Researcher: The target is proteasome subunit beta 1 from the TACK group: MTTTVGIAVKDGVVLATDKRVTAGYYIAHKRGEKIWKIDDHVAATMSGGVADLQSVLSFLTLRAHEYKIEYKRPIPISALVNYMSLILFYSRPYIYIVHSIIGGVDEEEGAVLYMVDWLGTVTKEKYIATGSGSPYAKGALEVGYREDMTLEDAVDLAIKAVKAAIRNDPGSGEGIDVVVITRKEGFKRVFTTQQKLVLPSL

The starting binder is an antibody Fv: VH: QITLKESGPTLVKPTQTLTLTCTFSGFSLSELFMKASWIRQPPGKALEWLALIRSDDRKSNNPSLKSRLTVTKDTSKNQVVLTMTNMDPVDTATYYCARLEPPHYIYYWGQGTLVTVSS VL: DIQMTQSPSSLSTSVGDRVTITCRASQGIYDDLAWYQQKPGKAPKLLIYEASRLQSGVASRFSGSGSGTDFTFTISSLQPEDVATYFCQQIGSRPTTFGQGTKLEIK

Co-folded model of the target and the binder:
Amino acid sequence: MTTTVGIAVKDGVVLATDKRVTAGYYIAHKRGEKIWKIDDHVAATMSGGVADLQSVLSFLTLRAHEYKIEYKRPIPISALVNYMSLILFYSRPYIYIVHSIIGGVDEEEGAVLYMVDWLGTVTKEKYIATGSGSPYAKGALEVGYREDMTLEDAVDLAIKAVKAAIRNDPGSGEGIDVVVITRKEGFKRVFTTQQKLVLPSL
Amino acid sequence: QITLKESGPTLVKPTQTLTLTCTFSGFSLSELFMKASWIRQPPGKALEWLALIRSDDRKSNNPSLKSRLTVTKDTSKNQVVLTMTNMDPVDTATYYCARLEPPHYIYYWGQGTLVTVSS
Amino acid sequence: DIQMTQSPSSLSTSVGDRVTITCRASQGIYDDLAWYQQKPGKAPKLLIYEASRLQSGVASRFSGSGSGTDFTFTISSLQPEDVATYFCQQIGSRPTTFGQGTKLEIK
């Protein structure tokens, strides 16, 4: 149960998510983090089974690192997305329960977003929402998206979209995590709600 | 450490133009996703938002004062400037500069400067 | 414009007492509300954001609750250093607007 959002503009991409932890799914990862940094120029959102997501995204991270060592340049985002698609498609009959936004900036495509689903289906879009809160987030994105948006406009819209999902989807909540990826600064966390440990009532 | 300091005249005559400068320390105005704002508090009254300038230079003014307000920023001097025309005694207030950060709350305030408008 | 009505305008109570201050918005603002503390001669300080989230470095005796139009700020046990004016701010609609403040004093 999750809301994830991506927006691509001329100068970069925005990835934003809620921070609600479904019982058992995020025990081994930082609590409430649903954005996985693959490299300085590319990241993925996490929607689906945590173990499947961690397995696939760890492998993509390793591949991106190997590519950079071998070719002395960041992996093209389309190549990374195709690799993910091949992993998911050719793992049949095993099905990874994953639904990810892959977003970043590279020299070939500029700022791009891809959605990769559990079948290995890949779509390229200017804005994407995934997870249980996606209907609410998508509504906000449809109303607010403009072709000429600045990166700051996109951050504001992404926060609004995730808030709309948190307000309406019982599966989404506990704050907001926002990341931008730009050519100049790479991966930068803009804001994340700080979560507190709450001891159970005895 | 981020600090904000307002500077400018403390006494202004009616009809004159007020110019206030906010100098930022501990960060650059070229940083993404911050917003600088001006807010005033007349003696004994609620705070009133005046104007905002974004890191991408987009601006917005309080509609009730829109024609009187100009906000600009000089990133080389790390300064934000408020200009307010046609001052009147009712504009007597403490003027604050402020920094907003996502998710759009005021995390840093200046100490404020009292501006008195009288003949 | 959204009017923010804050109550009470002043409050005098004893150290250790529970303090409650309210803000009411003239129309719904979800949880887009902040609470600030302003000590005499000092800049305001953010205490609570998103109606109920405690800002980093703020004492746990401060809390906020509410959504929609009715919001409450609470000090669970008043301390001498809490003498200040407290005010709310809505950020859900342009222009952002503030409550008139509550001056808190100790008997």

Where do they meet?

Modeller: Every structure and outcome here is computed, not measured. Numbering is sequential along each chain, and residues without a VH or VL label are the target's.

VH F33 rests on a largely hydrophobic patch of L151, V155, V180 and V190, while the CDR-H3 prolines touch V190 and F191. Alongside, a helix presents acidic E152, D153 and D156 to VH K35 and VH R54. VL D32 pairs with basic K163 and R167.

Researcher: Is it true that the first trial, VH S55R with VH P103G, would leave binding unaffected?

Modeller: No, predicted binding drops. In CDR-H2, VH S55 hydrogen-bonds to E152, and arginine substitutes a salt bridge. In CDR-H3, glycine gives up the proline's contact with F191, although VH P102 picks that residue up. Losing a compact hydrogen bonder or loosening the loop could each be responsible. The start remains the working design.

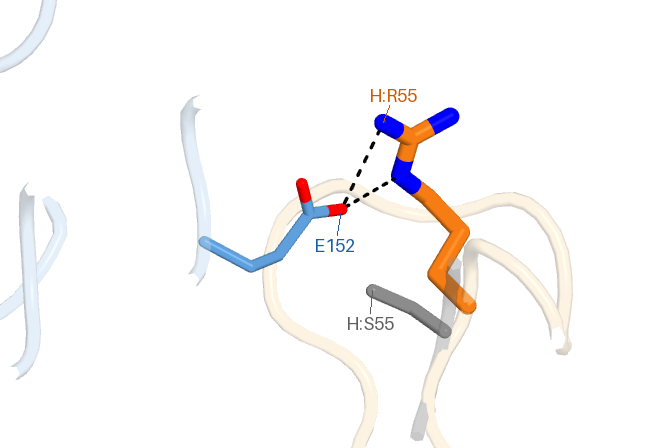
VH S55R beside target E152, with the old side chain gray, the new one orange and target residues blue. Here and below, any dashes link polar atoms that lie close in one sampled model; the text counts only contacts that most of the models share.

Researcher: Does VH F33I confer improved recognition of the target?

Modeller: Yes, modelled recognition improves. This CDR-H1 isoleucine keeps the phenylalanine's contacts with L151, E152, V155 and V190, though not V180. Its neighbors also engage: the VH S30 backbone hydrogen-bonds to K184, VH E31 pairs with K188, and VH L32 meets T182. The smaller hydrophobic side chain may let the loop settle closer. The change joins the working design.

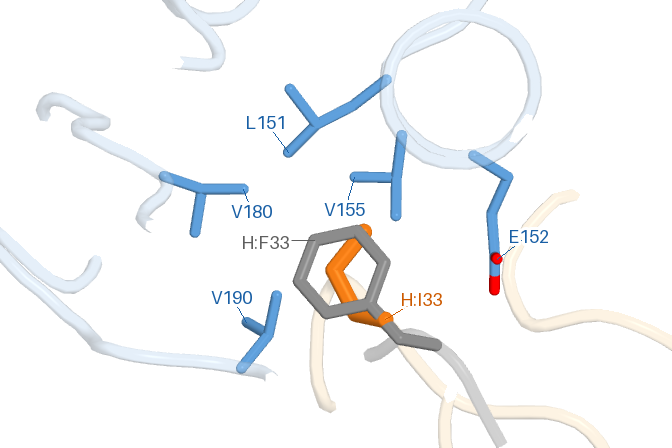
VH F33I with target L151, E152, V155, V180 and V190.

Researcher: VH R58V: good idea or bad idea for binding?

Modeller: Neither, really. Predicted binding holds steady. The CDR-H2 arginine forms a salt bridge with D153 but sits near positively charged R146, whereas valine makes no lasting contact. Removing attraction and repulsion together may cancel out. The arginine stays.

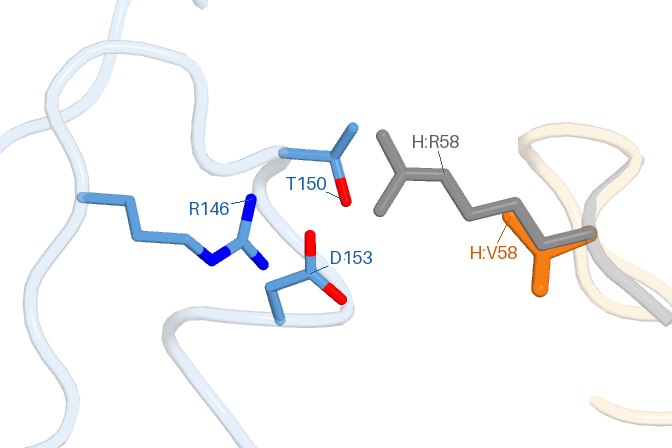
VH R58V with target R146, T150 and D153.

Researcher: Would VH I33E with VH S55N leave binding as it is?

Modeller: No, binding is expected to drop sharply. Beforehand, VH I33 covers the hydrophobic patch and VH S55 hydrogen-bonds to E152. The variant cannot be placed reliably, so its contacts are unknown. Burying a carboxylate among nonpolar residues beside acidic E152 is plausibly costly, but the asparagine may contribute. Neither change is kept.

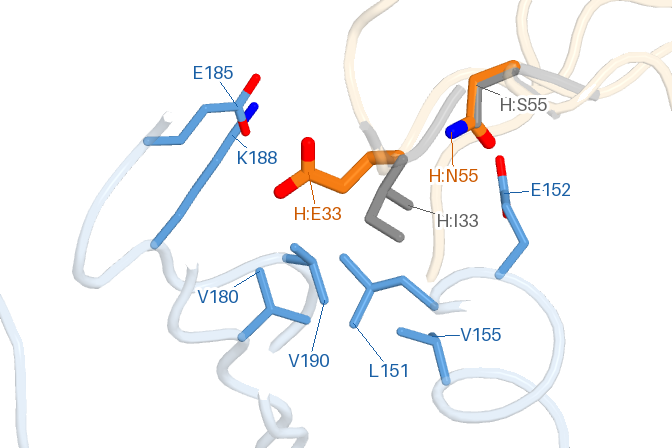
VH I33E and VH S55N laid onto the earlier design's pose, with target residues including L151, E152, V155 and V190.

Researcher: Does VH E101Y with VL D32N improve recognition?

Modeller: No, computed recognition worsens. VH E101 in CDR-H3 only grazes V190, and tyrosine finds no stable partner. In CDR-L1, neutral asparagine loses the aspartate's salt bridges to K163 and R167, merely brushing the latter. That lost charge pairing seems the likelier cause, though the trial does not separate the changes. Both are dropped.

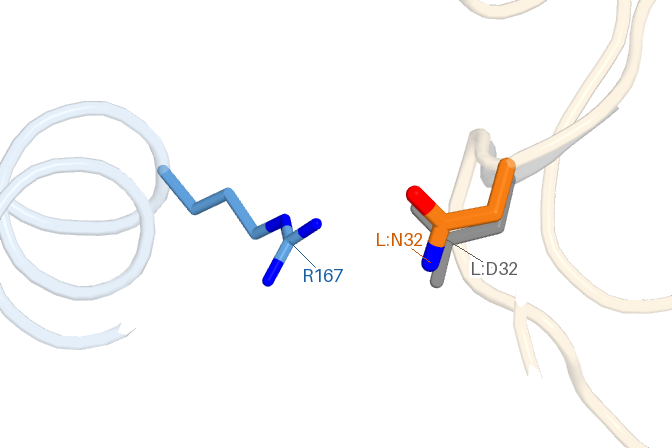
VL D32N beside target R167, with the old binder laid onto the new pose.

Researcher: VH D56S plus VH P102W: good or bad for binding?

Modeller: Bad; predicted binding falls a long way. In CDR-H2, serine still touches T150 but loses the aspartate's hydrogen bond there. In CDR-H3, the proline rests on V155, while tryptophan spreads over E152, V155, D156, V190 and F191. Meanwhile VH I33 loses V155, and VH K35 loses its salt bridge to E152. The bulky ring may gain its contacts by displacing better ones. The working design keeps neither change.

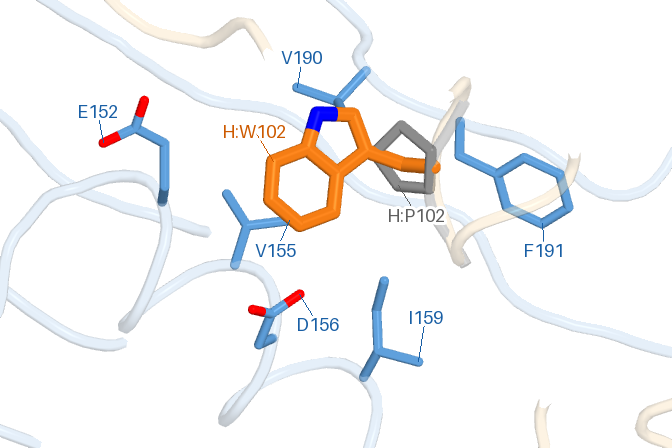
VH P102W with target E152, V155, D156, I159, V190 and F191.

Researcher: Is it true that VH D56H alone would leave binding unaffected?

Modeller: Yes, essentially unaffected in the prediction. Histidine lies against T150 without the hydrogen bond, but it also removes a negative charge near D153, and VH R58 gains bonds to T150 and E152. Some CDR-H1 contacts slip. The aspartate stays, yet it looks replaceable, which hints that tryptophan is the bigger problem in the previous trial.

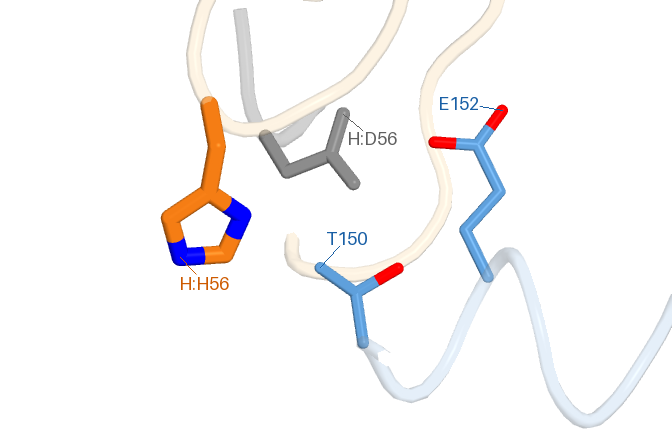
VH D56H with target T150 and E152.

Researcher: Does VH I33E with VH P102L give better recognition?

Modeller: No, modelled recognition is far worse. Both original residues lean on V155, and the variant has no dependable binding arrangement to inspect. Glutamate at VH 33 now features in both trials that lose the pose, suggesting the patch rejects its charge, although it is never tested alone. The working design is unchanged.

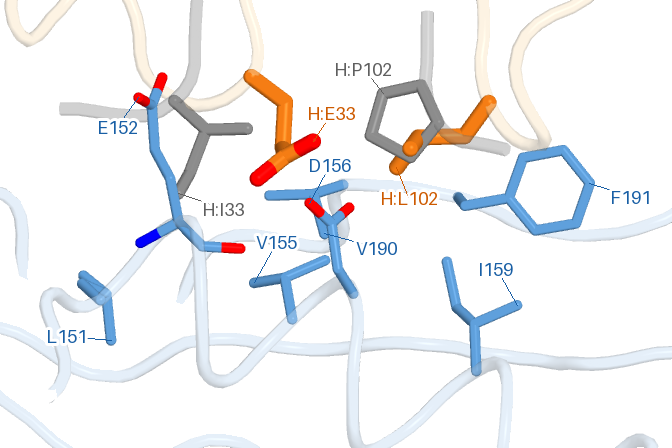
VH I33E and VH P102L with target residues including L151, E152, V155 and V190.

Researcher: VH L32S with VL R53F: good idea or bad?

Modeller: Good idea, predicted affinity rises. In CDR-H1, leucine touches L151, T182, K184 and E185. Serine gives up that packing, keeps the backbone hydrogen bond to E185 and adds its own hydroxyl as a partner. In CDR-L2, phenylalanine stays against T193 but loses the arginine's bonds to E174, while VL E50 leaves T193 and pairs with K163. The new polar pairings may outweigh the losses, but neither change can be credited alone. Both enter the working design.

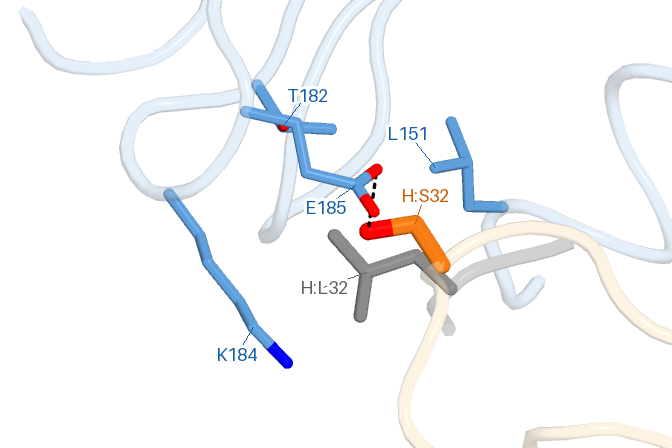
VH L32S with target L151, T182, K184 and E185.

Researcher: Would binding be unaffected by VH S32G with VH K35T?

Modeller: No, it is predicted to drop. Both sit in CDR-H1. Glycine loses the serine's hydrogen bonds to E185, and short, neutral threonine cannot reproduce the lysine's salt bridges to E152 and D156. VH I33 also comes away from V155, so the whole loop may be less well anchored. Neither is carried forward.

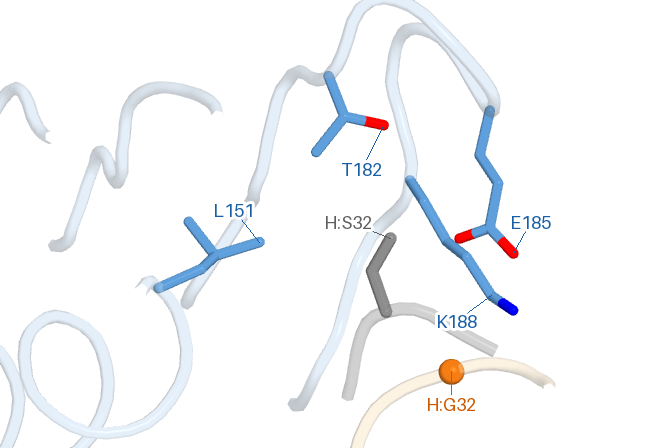
VH S32G with target L151, T182, E185 and K188.

Researcher: Does VH R58K confer improved recognition?

Modeller: No; computed recognition is about the same. Lysine keeps the positive charge but only skims D153, where arginine makes a salt bridge. Taken with the valine trial, this suggests the position contributes little overall. The working design retains arginine.

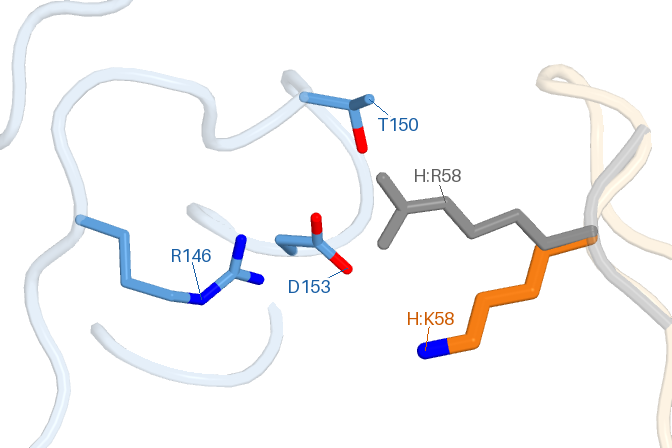
VH R58K with target R146, T150 and D153.

Researcher: VH K35R with VH H104Y: a good or bad move for binding?

Modeller: Good; affinity is expected to rise. Arginine preserves the salt bridges to E152 and D156, and also lies against E152 and hydrogen-bonds to its backbone. In CDR-H3, histidine hardly reaches D156, whereas tyrosine presses against it and forms a hydrogen bond. VH P102 gains V190, though VH R54 loses its bond to T150. Longer hydrogen-bond donors appear to suit this acidic helix. The pair shares the credit and joins the working design.

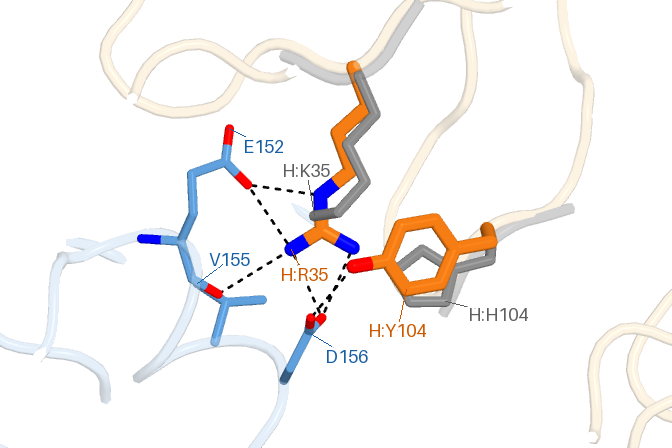
VH K35R and VH H104Y with target E152, V155 and D156.

Researcher: Is it true that VL D31N would make no difference to binding?

Modeller: Yes, predicted binding is essentially unchanged. This CDR-L1 aspartate only brushes K163 and R167, and asparagine brushes just R167. Unlike neighboring VL D32, it has no salt bridge to lose at this stage, which may explain the tolerance. The aspartate stays.

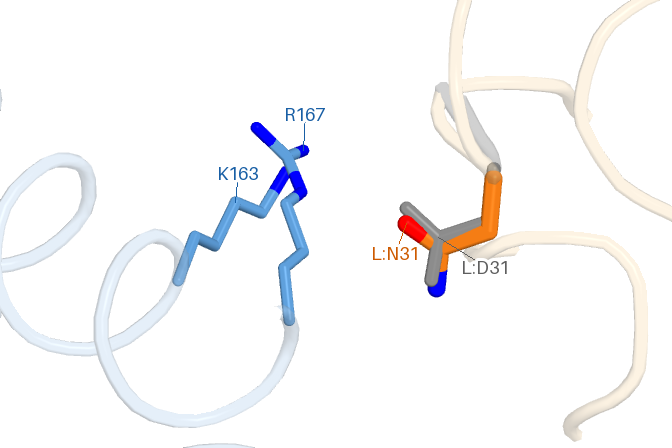
VL D31N with target K163 and R167.

Researcher: Does VH M34L with VH R35H improve recognition?

Modeller: No, modelled recognition worsens greatly. In CDR-H1, leucine keeps the methionine's backbone hydrogen bond to E152. Histidine, shorter than arginine and mostly neutral, hydrogen-bonds to E152 but forms no salt bridges. D156 loses its links to VH positions 35, 54 and 104. That points toward the histidine, without clearing the leucine. Neither is kept.

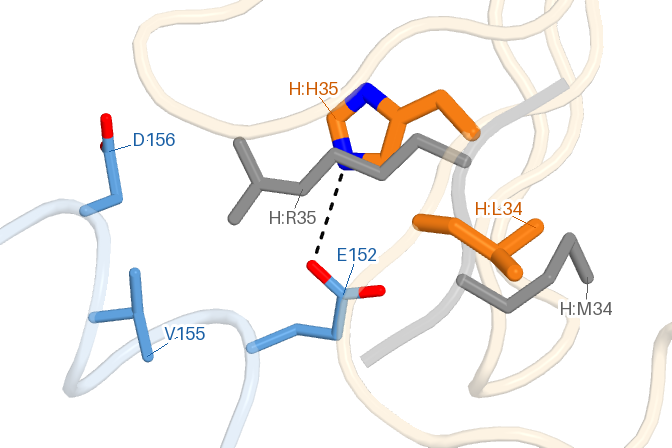
VH R35H and VH M34L with target E152, V155 and D156.

Researcher: Which design comes out best overall?

Modeller: The working design carrying VH L32S, VH F33I, VH K35R, VH H104Y and VL R53F. It is predicted to bind far better than the start, with a confidently modelled interface.

Its sequence is: VH: QITLKESGPTLVKPTQTLTLTCTFSGFSLSESIMRASWIRQPPGKALEWLALIRSDDRKSNNPSLKSRLTVTKDTSKNQVVLTMTNMDPVDTATYYCARLEPPYYIYYWGQGTLVTVSS VL: DIQMTQSPSSLSTSVGDRVTITCRASQGIYDDLAWYQQKPGKAPKLLIYEASFLQSGVASRFSGSGSGTDFTFTISSLQPEDVATYFCQQIGSRPTTFGQGTKLEIK

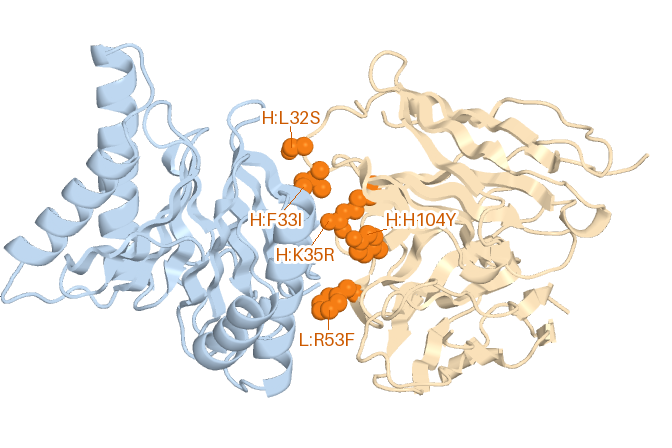
The whole final complex, with the target pale blue, the binder pale orange and side chains that differ from the start as orange spheres.

Researcher: What does this target want from a binder?

Modeller: The predictions favor a compact hydrophobic residue at VH 33 against L151, V155 and V190, and isoleucine there is the only improvement isolated by a single change. From paired changes, they favor arginine at VH 35 with tyrosine at VH 104 for acidic E152 and D156, and serine at VH 32 for E185 alongside phenylalanine at VL 53 on T193. They also support keeping VH S55 on E152, the CDR-H3 prolines on the nonpolar surface, and VL D32 against K163 and R167.

VH 56, VH 58 and VL 31 look more forgiving. The changes to avoid, as far as paired trials can tell, are a negative charge at VH 33, a bulky ring at VH 102, a shorter neutral residue at VH 35, and loss of the acid at VL 32.